# Changing a minibinder against a Salmonella DUF5655 protein

The target is a DUF5655 domain-containing protein from Salmonella enterica.

Target sequence: AVVENSPQHIIATGSVSNGKRHTRTQREQLSSASPALLSLYEQLKSYVLSLSDEVQFKELKLYDAFRLIRNFLCVAVYPVTDPHLRLWLKINPQHIQLEEGFSRDVTHIGHWGTGDVELIVRNEHDLDKAKLLIEKDRK

Starting binder: SEEEENEIAALLNFLSAYGLGDTFKEIVKDYKKDPEKYRDLFDKLLAQMSELQPASGPGADPEEIRRKVEKYFSEFVEEYKKIKQ

Co-folded model of the target and the binder:
């Protein structure tokens, strides 16, 4: 597919000199995602929804959320430069083995979604690792 | 509205990781009283933090990101004070 569906502008507002500021939504990020990244996102979504009939999925501007009583997993799609999914889980970072390049403690690092553990998912192998942690977070 | 509420919640969550959440909450109170007066200010902050969120992934220097967040937020507070005057 050609890039005709690119957002009107992709410039971060801090770099915009004189134009109107525009923060890219998750829907705009998804529209820019490669087929592989979109497939990864859809695989994640299908998996999390399969965990329980009670899981609710909410599309928000800056991230998407999976909720039972409250958000237990948030995801944002980053399709440009280093394509990946960023997941935020509500688990105690001290209760898991953090892996450089995959999982980290974001208690003191800014992020959109709620949760203190961030996962970077670039491929299906990463997704398999994430599923183990998501099972732990669901509770 | 609903979209604005979600944007404010996301900014609050982001800024709270840096200890800036309480200050932001107080400014949000004025925003809710008069959104048109402060909209451009809030849109700018959201855009600045949106630029930093992708850059804060693995491999990024967390202290460099923190310094930028603190710089942008300090500018946000200073501009807020001018508008409130």
């Amino acid at each position: 597919a050609v890039v005709e569906n690119s957002p009107q502008h992709i410039i971060a507002t801090g770099s915009v000199s004189n134009g109107k500021r525009h923060t890219r939504t998750q829907r705009e990020q998804l529209s820019s995602a490669s087929p592989a990244l979109l497939s990864l996102y859809e695989q994640l979504k299908s998996y999390v929804l399969s965990l329980s009939d009670e899981v609710q999925f909410k599309e928000l501007k800056l991230y998407d959320a999976f909720r039972l009583i409250r958000n237990f997993l948030c995801v944002a799609v980053y399709p440009v430069t280093d394509p990946h999914l960023r997941l935020w889980l509500k688990i105690n970072p001290q209760h898991i083995q953090l892996e450089e390049g995959f999982s980290r403690d974001v208690t003191h690092i800014g992020h959109w979604g709620t949760g203190d553990v961030e996962l970077i998912v670039r491929n299906e192998h990463d997704l398999d690792k994430a599923k183990l942690l998501i099972e732990k977070d669901r509770k | 509205s609903e979209e604005e509420e979600n944007e404010i919640a996301a900014l609050l969550n982001f800024l709270s990781a840096y200890g800036l959440g309480d200050t932001f909450k107080e400014i949000v109170k004025d925003y809710k009283k008069d959104p048109e007066k402060y909209r451009d200010l809030f849109d700018k902050l959201l855009a600045q933090m949106s630029e930093l969120q992708p850059a804060s992934g693995p491999g990024a220097d967390p202290e460099e990101i923190r310094r930028k967040v603190e710089k942008y937020f300090s500018e946000f507070v200073e501009e807020y004070k001018k508008i409130k005057q």

Every structure and every shift in binding described here is a computed prediction, not a measurement.

## 1. N6D+A17G

What is the call on N6D+A17G: keep, cut, or indifferent?

Keep; predicted binding improves, and this candidate becomes the parent sequence, the base for further changes. In the binder's first helix, A17 rested against target H108 and I109, whereas G17 forms a backbone hydrogen bond with I109. Binder F14 gains one with target H111, and D6 only grazes target L60, where N6 sat closer. Losing the methyl group may let the backbones approach, but neither change is tested alone.

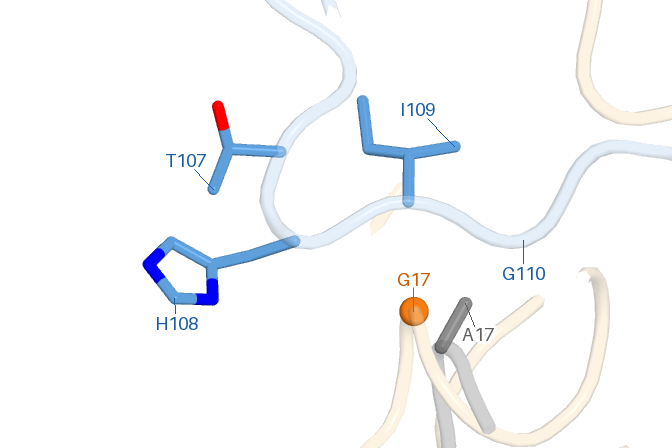
A17G beside target T107 through G110, with the old side chain gray, the new one orange and target residues blue. Only one of the repeated predictions is pictured each time, with dashes for its possible hydrogen bonds; the text follows the consensus of the predictions, so the two can differ.

## 2. A10L

How should A10L rank against the parent sequence?

Below it in predicted binding, so A10 stays. The binder's alanine touches target W112, and leucine also reaches L62 and Y63. However, binder F14 loses its backbone bond to target H111, and binder L46 leaves target T23. The added bulk probably props the helix away.

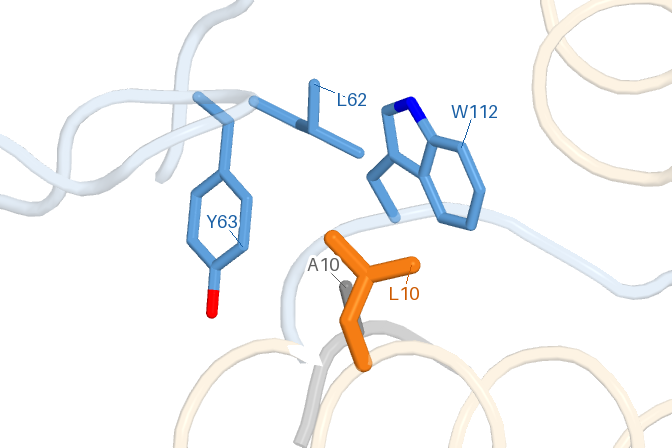
A10L with target L62, Y63 and W112.

## 3. F14I

What does F14I do to binding?

It is predicted to impair binding and is dropped. Isoleucine still meets the target loop at G110, H111 and W112, but the backbone bond to H111 disappears, as do binder Q53's hydrogen bonds to target Y78 and W112. A flat ring seems to fit this loop better than a branched side chain.

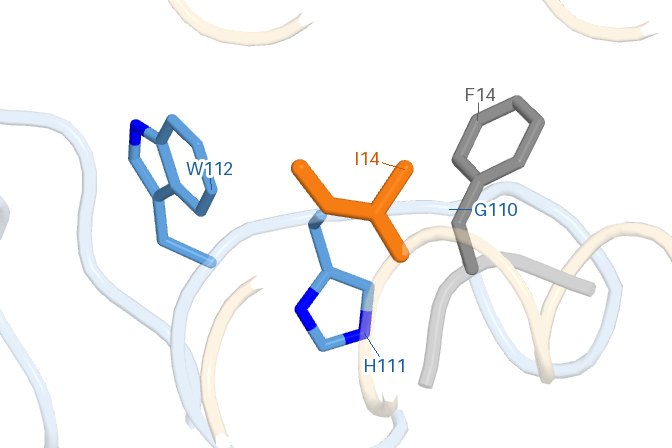
F14I with target G110, H111 and W112.

## 4. L11K

Does L11K make the binder bind better?

No, predicted binding is far worse, and L11 stays. This first-helix leucine only brushes target W112. With lysine, the binder cannot be placed reliably, so there are no new contacts to compare. A charge in a hydrophobic spot may disturb the fold or the interface.

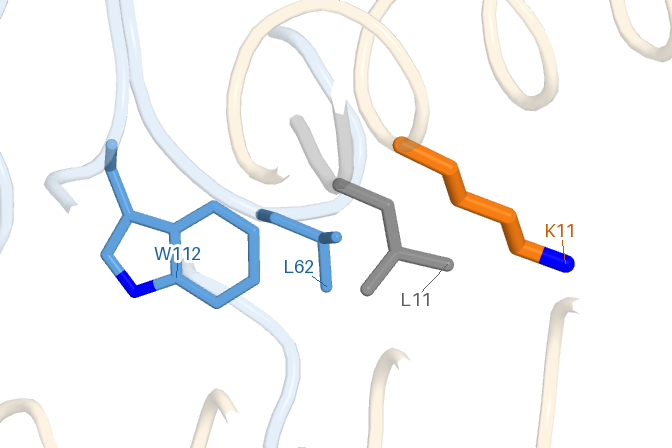
L11K with target L62 and W112.

## 5. S50L

Keep, cut, or indifferent: where does S50L fall?

Cut; modelled binding worsens. In the binder's third helix, serine lies against target T23. Leucine adds contact with target W112, but the binder shifts and its L46 loses T23, suggesting too little room for the larger side chain.

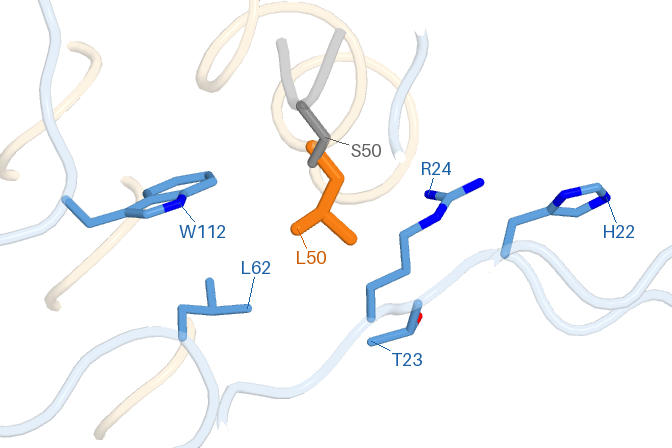
S50L with target T23, L62 and W112.

## 6. A10S

Where does A10S stand against the parent sequence?

Level with it in predicted binding, so A10 remains. Serine keeps the contact with target W112, while binder D6 gains a hydrogen bond to the target K61 backbone and binder N13 touches target G113. Small size appears to matter more here than strict hydrophobicity.

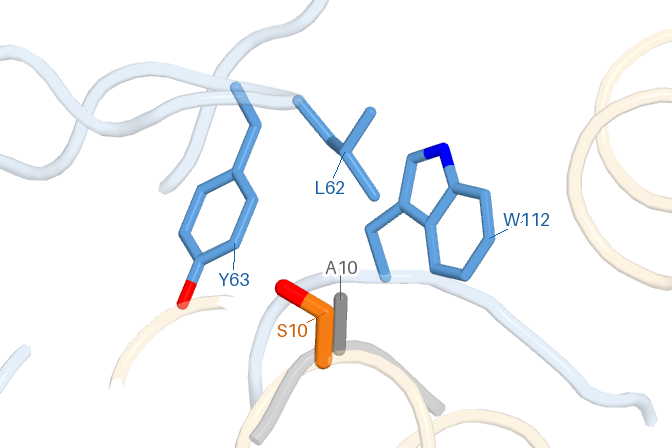
A10S with target L62, Y63 and W112.

## 7. L46H+Q53M

How does L46H+Q53M affect binding?

It weakens predicted binding, and both third-helix changes are dropped. H46 keeps leucine's contact with target T23 and adds a hydrogen bond. M53 nestles among target R86, W88, H111 and W112 and retains the backbone bond to R86, but lacks glutamine's hydrogen bonds to Y78 and W112. That loss is a plausible cause, though H46 may contribute.

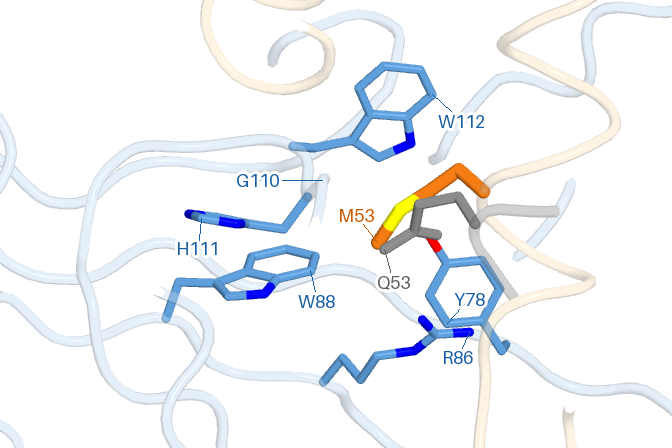
Q53M with target Y78, R86, W88, H111 and W112.

## 8. G17I+S56W

Is binding any better with G17I+S56W?

No, it is predicted to be worse, and neither is kept. I17 touches target H108 and I109 but loses glycine's backbone bond. In the binder's loop, W56 trades serine's backbone bond to target R104 for contact with G101 through R104 and I120, plus a hydrogen bond to E118. The binder shifts, its E3 leaves target K61, and its F14 loses the bond to target H111. Either bulky residue could be responsible.

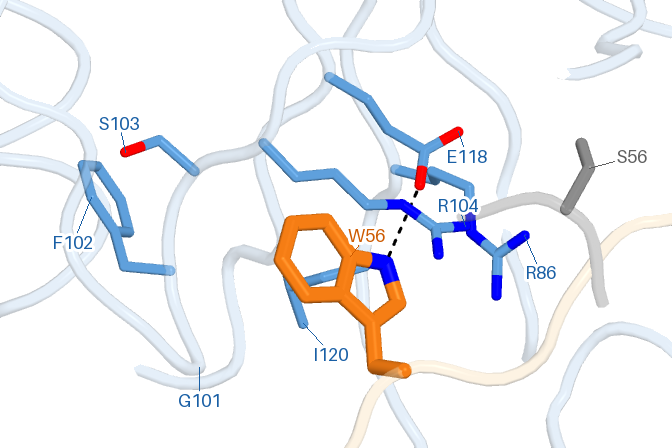
S56W with target G101 through R104, E118 and I120, the old binder laid onto the new pose.

## 9. E7D

What is the verdict on E7D: keep, cut, or indifferent?

Indifferent; predicted binding is flat, and E7 stays. Either acid on the first helix forms a salt bridge with target K61, so charge probably matters more than reach. Binder Q53 loses its hydrogen bond to target W112 at no evident cost.

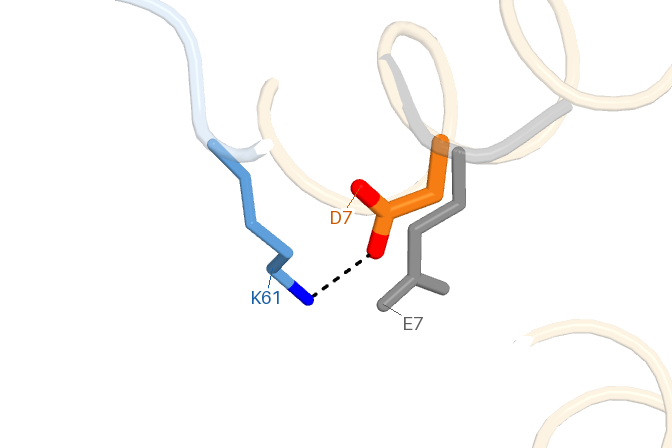
E7D with target K61.

## 10. P54A

How does P54A rank against the parent sequence?

Above it in predicted binding, so A54 is carried forward. At the end of the third helix, alanine keeps proline's contact with target Y78 and its backbone bond to target R86. Binder Q53 now bonds to the backbone of target W112 instead of its side chain, and binder S56 gains a hydrogen bond to target R104. Removing the rigid proline may help these neighbours settle.

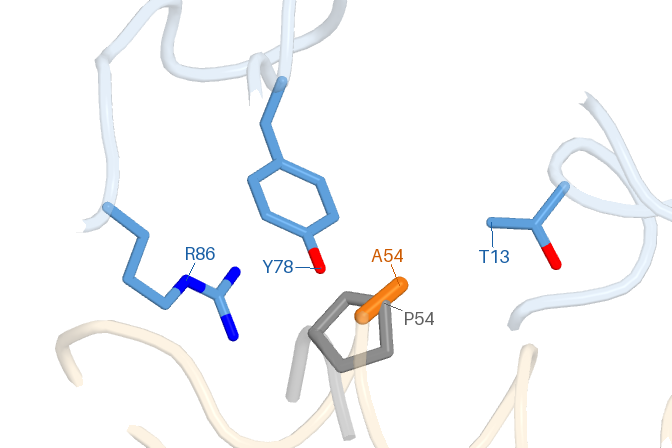
P54A with target T13, Y78 and R86.

## 11. D6E+A47D

What effect does D6E+A47D have on binding?

It leaves predicted binding about unchanged and is not adopted. E6 still touches target L60 and adds a hydrogen bond to the K61 backbone. On the third helix, D47 exchanges alanine's contact with target R21 for one with H22 and hydrogen bonds to T23. The new bonds may only repay the cost of stripping water from the acids.

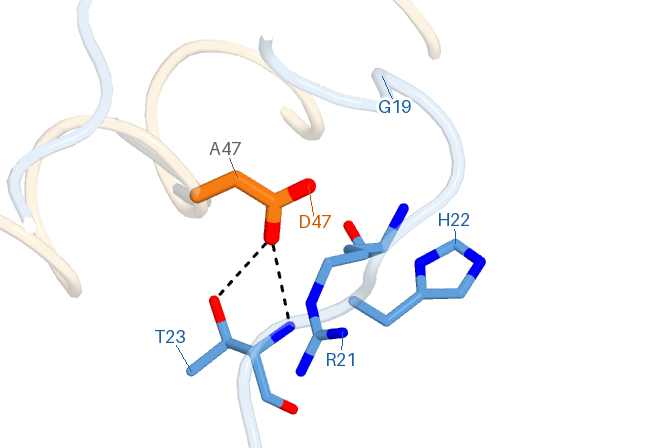
A47D with target R21, H22 and T23.

## 12. E3D

Does E3D improve binding?

No, computed binding stays about the same, and E3 remains. Near the binder's N-terminus, glutamate forms a salt bridge with target K61, while the shorter aspartate finds no lasting partner. Binder E51 also loses its bridge to target R21. Both pairings look dispensable.

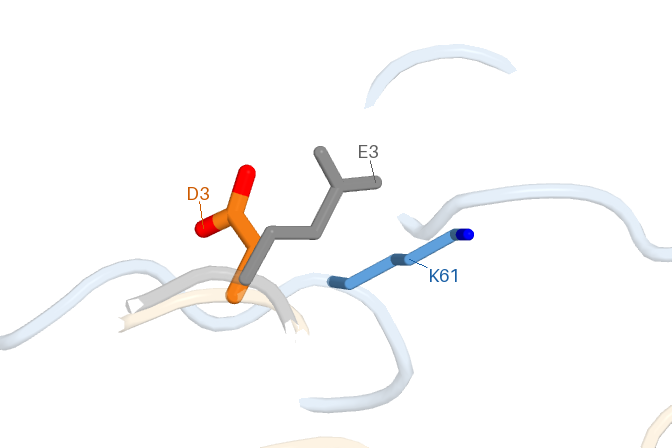
E3D with target K61.

## 13. A10K

Is A10K one to keep, one to cut, or neither?

Cut; predicted binding worsens sharply. Like leucine, lysine extends beyond alanine's contact with target W112 to L62 and Y63, and binder F14 again loses its backbone bond to target H111. Crowding likely recurs, perhaps aggravated by a charge among hydrophobic side chains.

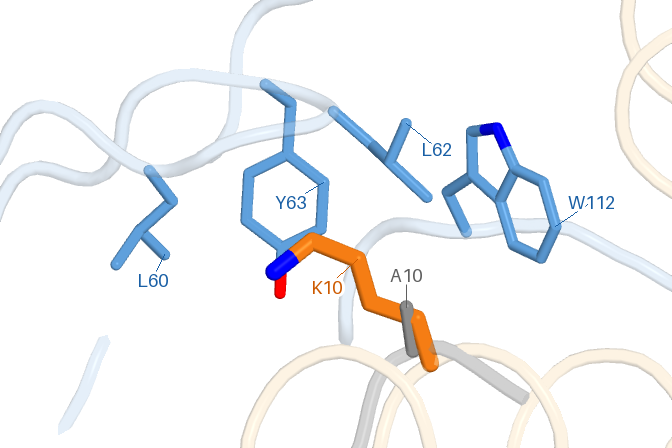
A10K with target L60, L62, Y63 and W112.

## 14. V69A

Where should V69A be placed relative to the parent sequence?

Above it in modelled binding, and the change is kept. Neither valine nor alanine at this fourth-helix position has steady contact with the target, though binder Q53 gains contact with target W88. The binder's helices may repack, but the contacts offer no direct explanation.

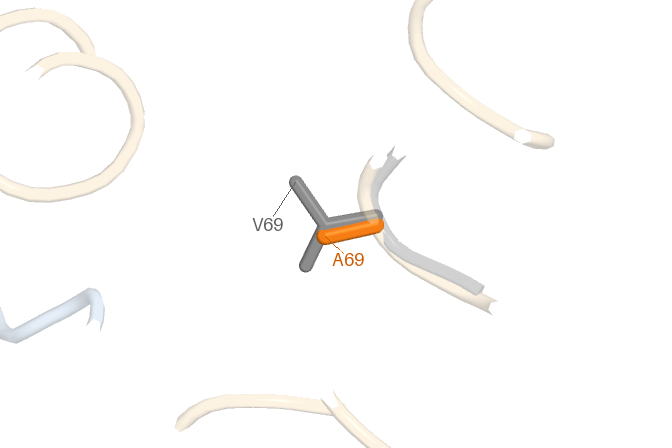
V69A, with no target residue near enough to be drawn.

## 15. G21A+P58R

What does G21A+P58R do to binding?

It enhances predicted binding, and both changes join the parent sequence. In the binder's loop, P58 rested on target I120; R58 instead lies against target H84 and forms a salt bridge with D82, despite the nearby positive charge of target R86. Binder L46 gains contact with target W112, while binder Q53 loses its bond to target Y78. Binder position 21 stays clear of the target, but alanine may steady the second helix, so the credit cannot be assigned.

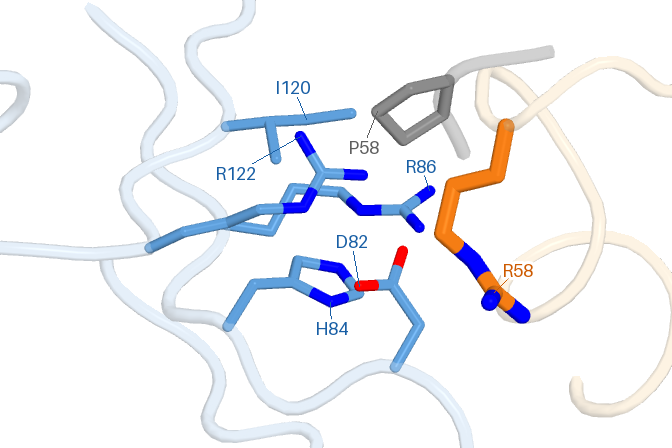
P58R with target D82, H84, R86 and I120.

## 16. N13Q

Does N13Q help the binder hold the target?

No, predicted binding is about the same, so N13 stays. From the first helix, asparagine hydrogen-bonds to the backbone of target H111, W112 and G113. Glutamine instead bonds to the H111 side chain and leans on H111 and G113, apparently an even trade.

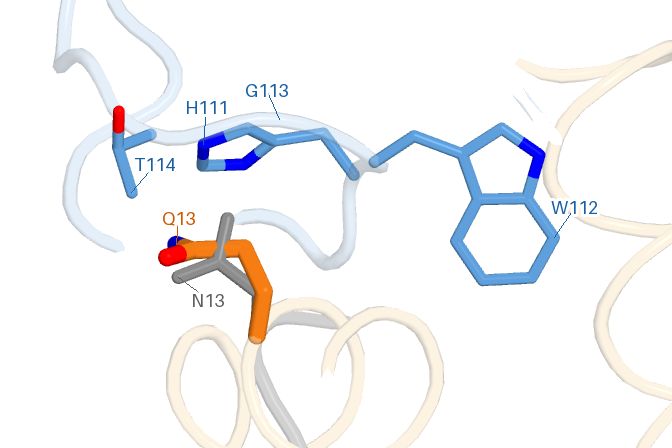
N13Q with target H111 through T114.

## 17. E3D+G57Y

What is the call on E3D+G57Y: keep, cut, or indifferent?

Cut; predicted binding worsens. Binder position 3 only skims target K61 either way. In the loop, G57 brushed target R104 and I120, whereas Y57 presses on target Y78 and R86. Binder Q53 loses its bonds to target R86 and the W112 backbone, and its contact with W88. Since E3D alone is neutral on an earlier parent sequence, tyrosine is the likelier cause.

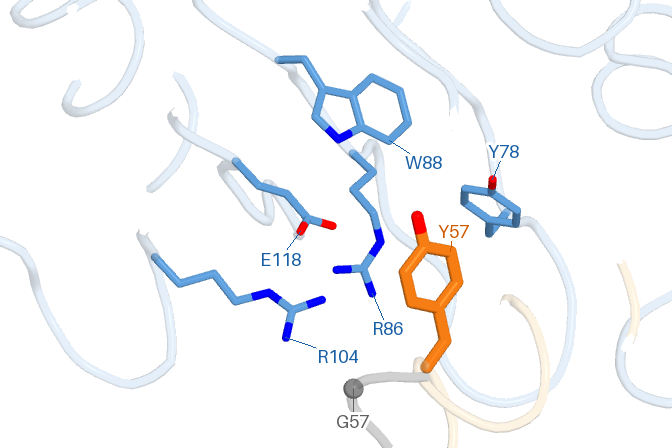
G57Y with target Y78, R86, W88 and R104, the old binder laid onto the new pose.

## 18. L11A+E51D

How should L11A+E51D rank against the parent sequence?

Level with it in predicted binding, and neither is adopted. A11 keeps little of leucine's contact with target W112, which binder M49 now touches. On the third helix, E51 had no steady partner, while D51 meets target I11 and A12 and forms a salt bridge with R21. The effects may offset, but binder position 11 seems to tolerate shrinking better than a positive charge.

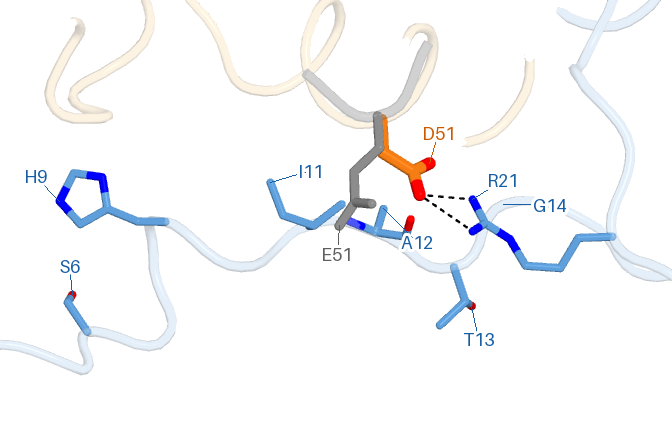
E51D with target I11, A12 and R21.

## Which design comes out best?

Candidate 15, carrying N6D+A17G+G21A+P54A+P58R+V69A, is predicted to bind far better than the starting binder, and its interface is modelled with confidence.

Final sequence: SEEEEDEIAALLNFLSGYGLADTFKEIVKDYKKDPEKYRDLFDKLLAQMSELQAASGRGADPEEIRRKAEKYFSEFVEEYKKIKQ

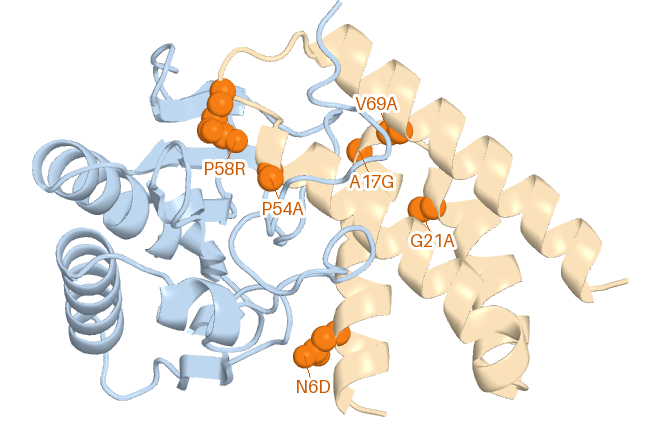
The whole final complex, with the target pale blue, the binder pale orange and side chains that differ from the start as orange spheres.

## What does this target want from a binder?

The predictions favor a first helix seated closely against the target loop from I109 to G113. On the binder, that means alanine or serine at 10, an amide at 13, phenylalanine at 14 and probably glycine at 17. Binder Y18, never varied, also holds this loop, while hydrophobic L11 and L46 touch target W112. Acids at binder positions 6 and 7 suit target K61.

Along the third helix and following loop, the predictions favor a small residue at 50 and alanine over proline at 54. Paired changes give less certain support for glutamine at 53, serine at 56 and glycine at 57, near target R86 and R104, and for arginine at 58, facing target D82. Away from the interface, alanine is favored at 69 and possibly at 21.

The predictions most strongly disfavor lysine at binder position 10 or 11. They also disfavor isoleucine at 14, bulk at 10 and 50, and probably bulk at 57 and at one or both of 17 and 56. Larger side chains often touch more of this target yet fare worse, so the safer additions appear to be those that preserve the existing backbone hydrogen bonds, especially the one between binder F14 and target H111.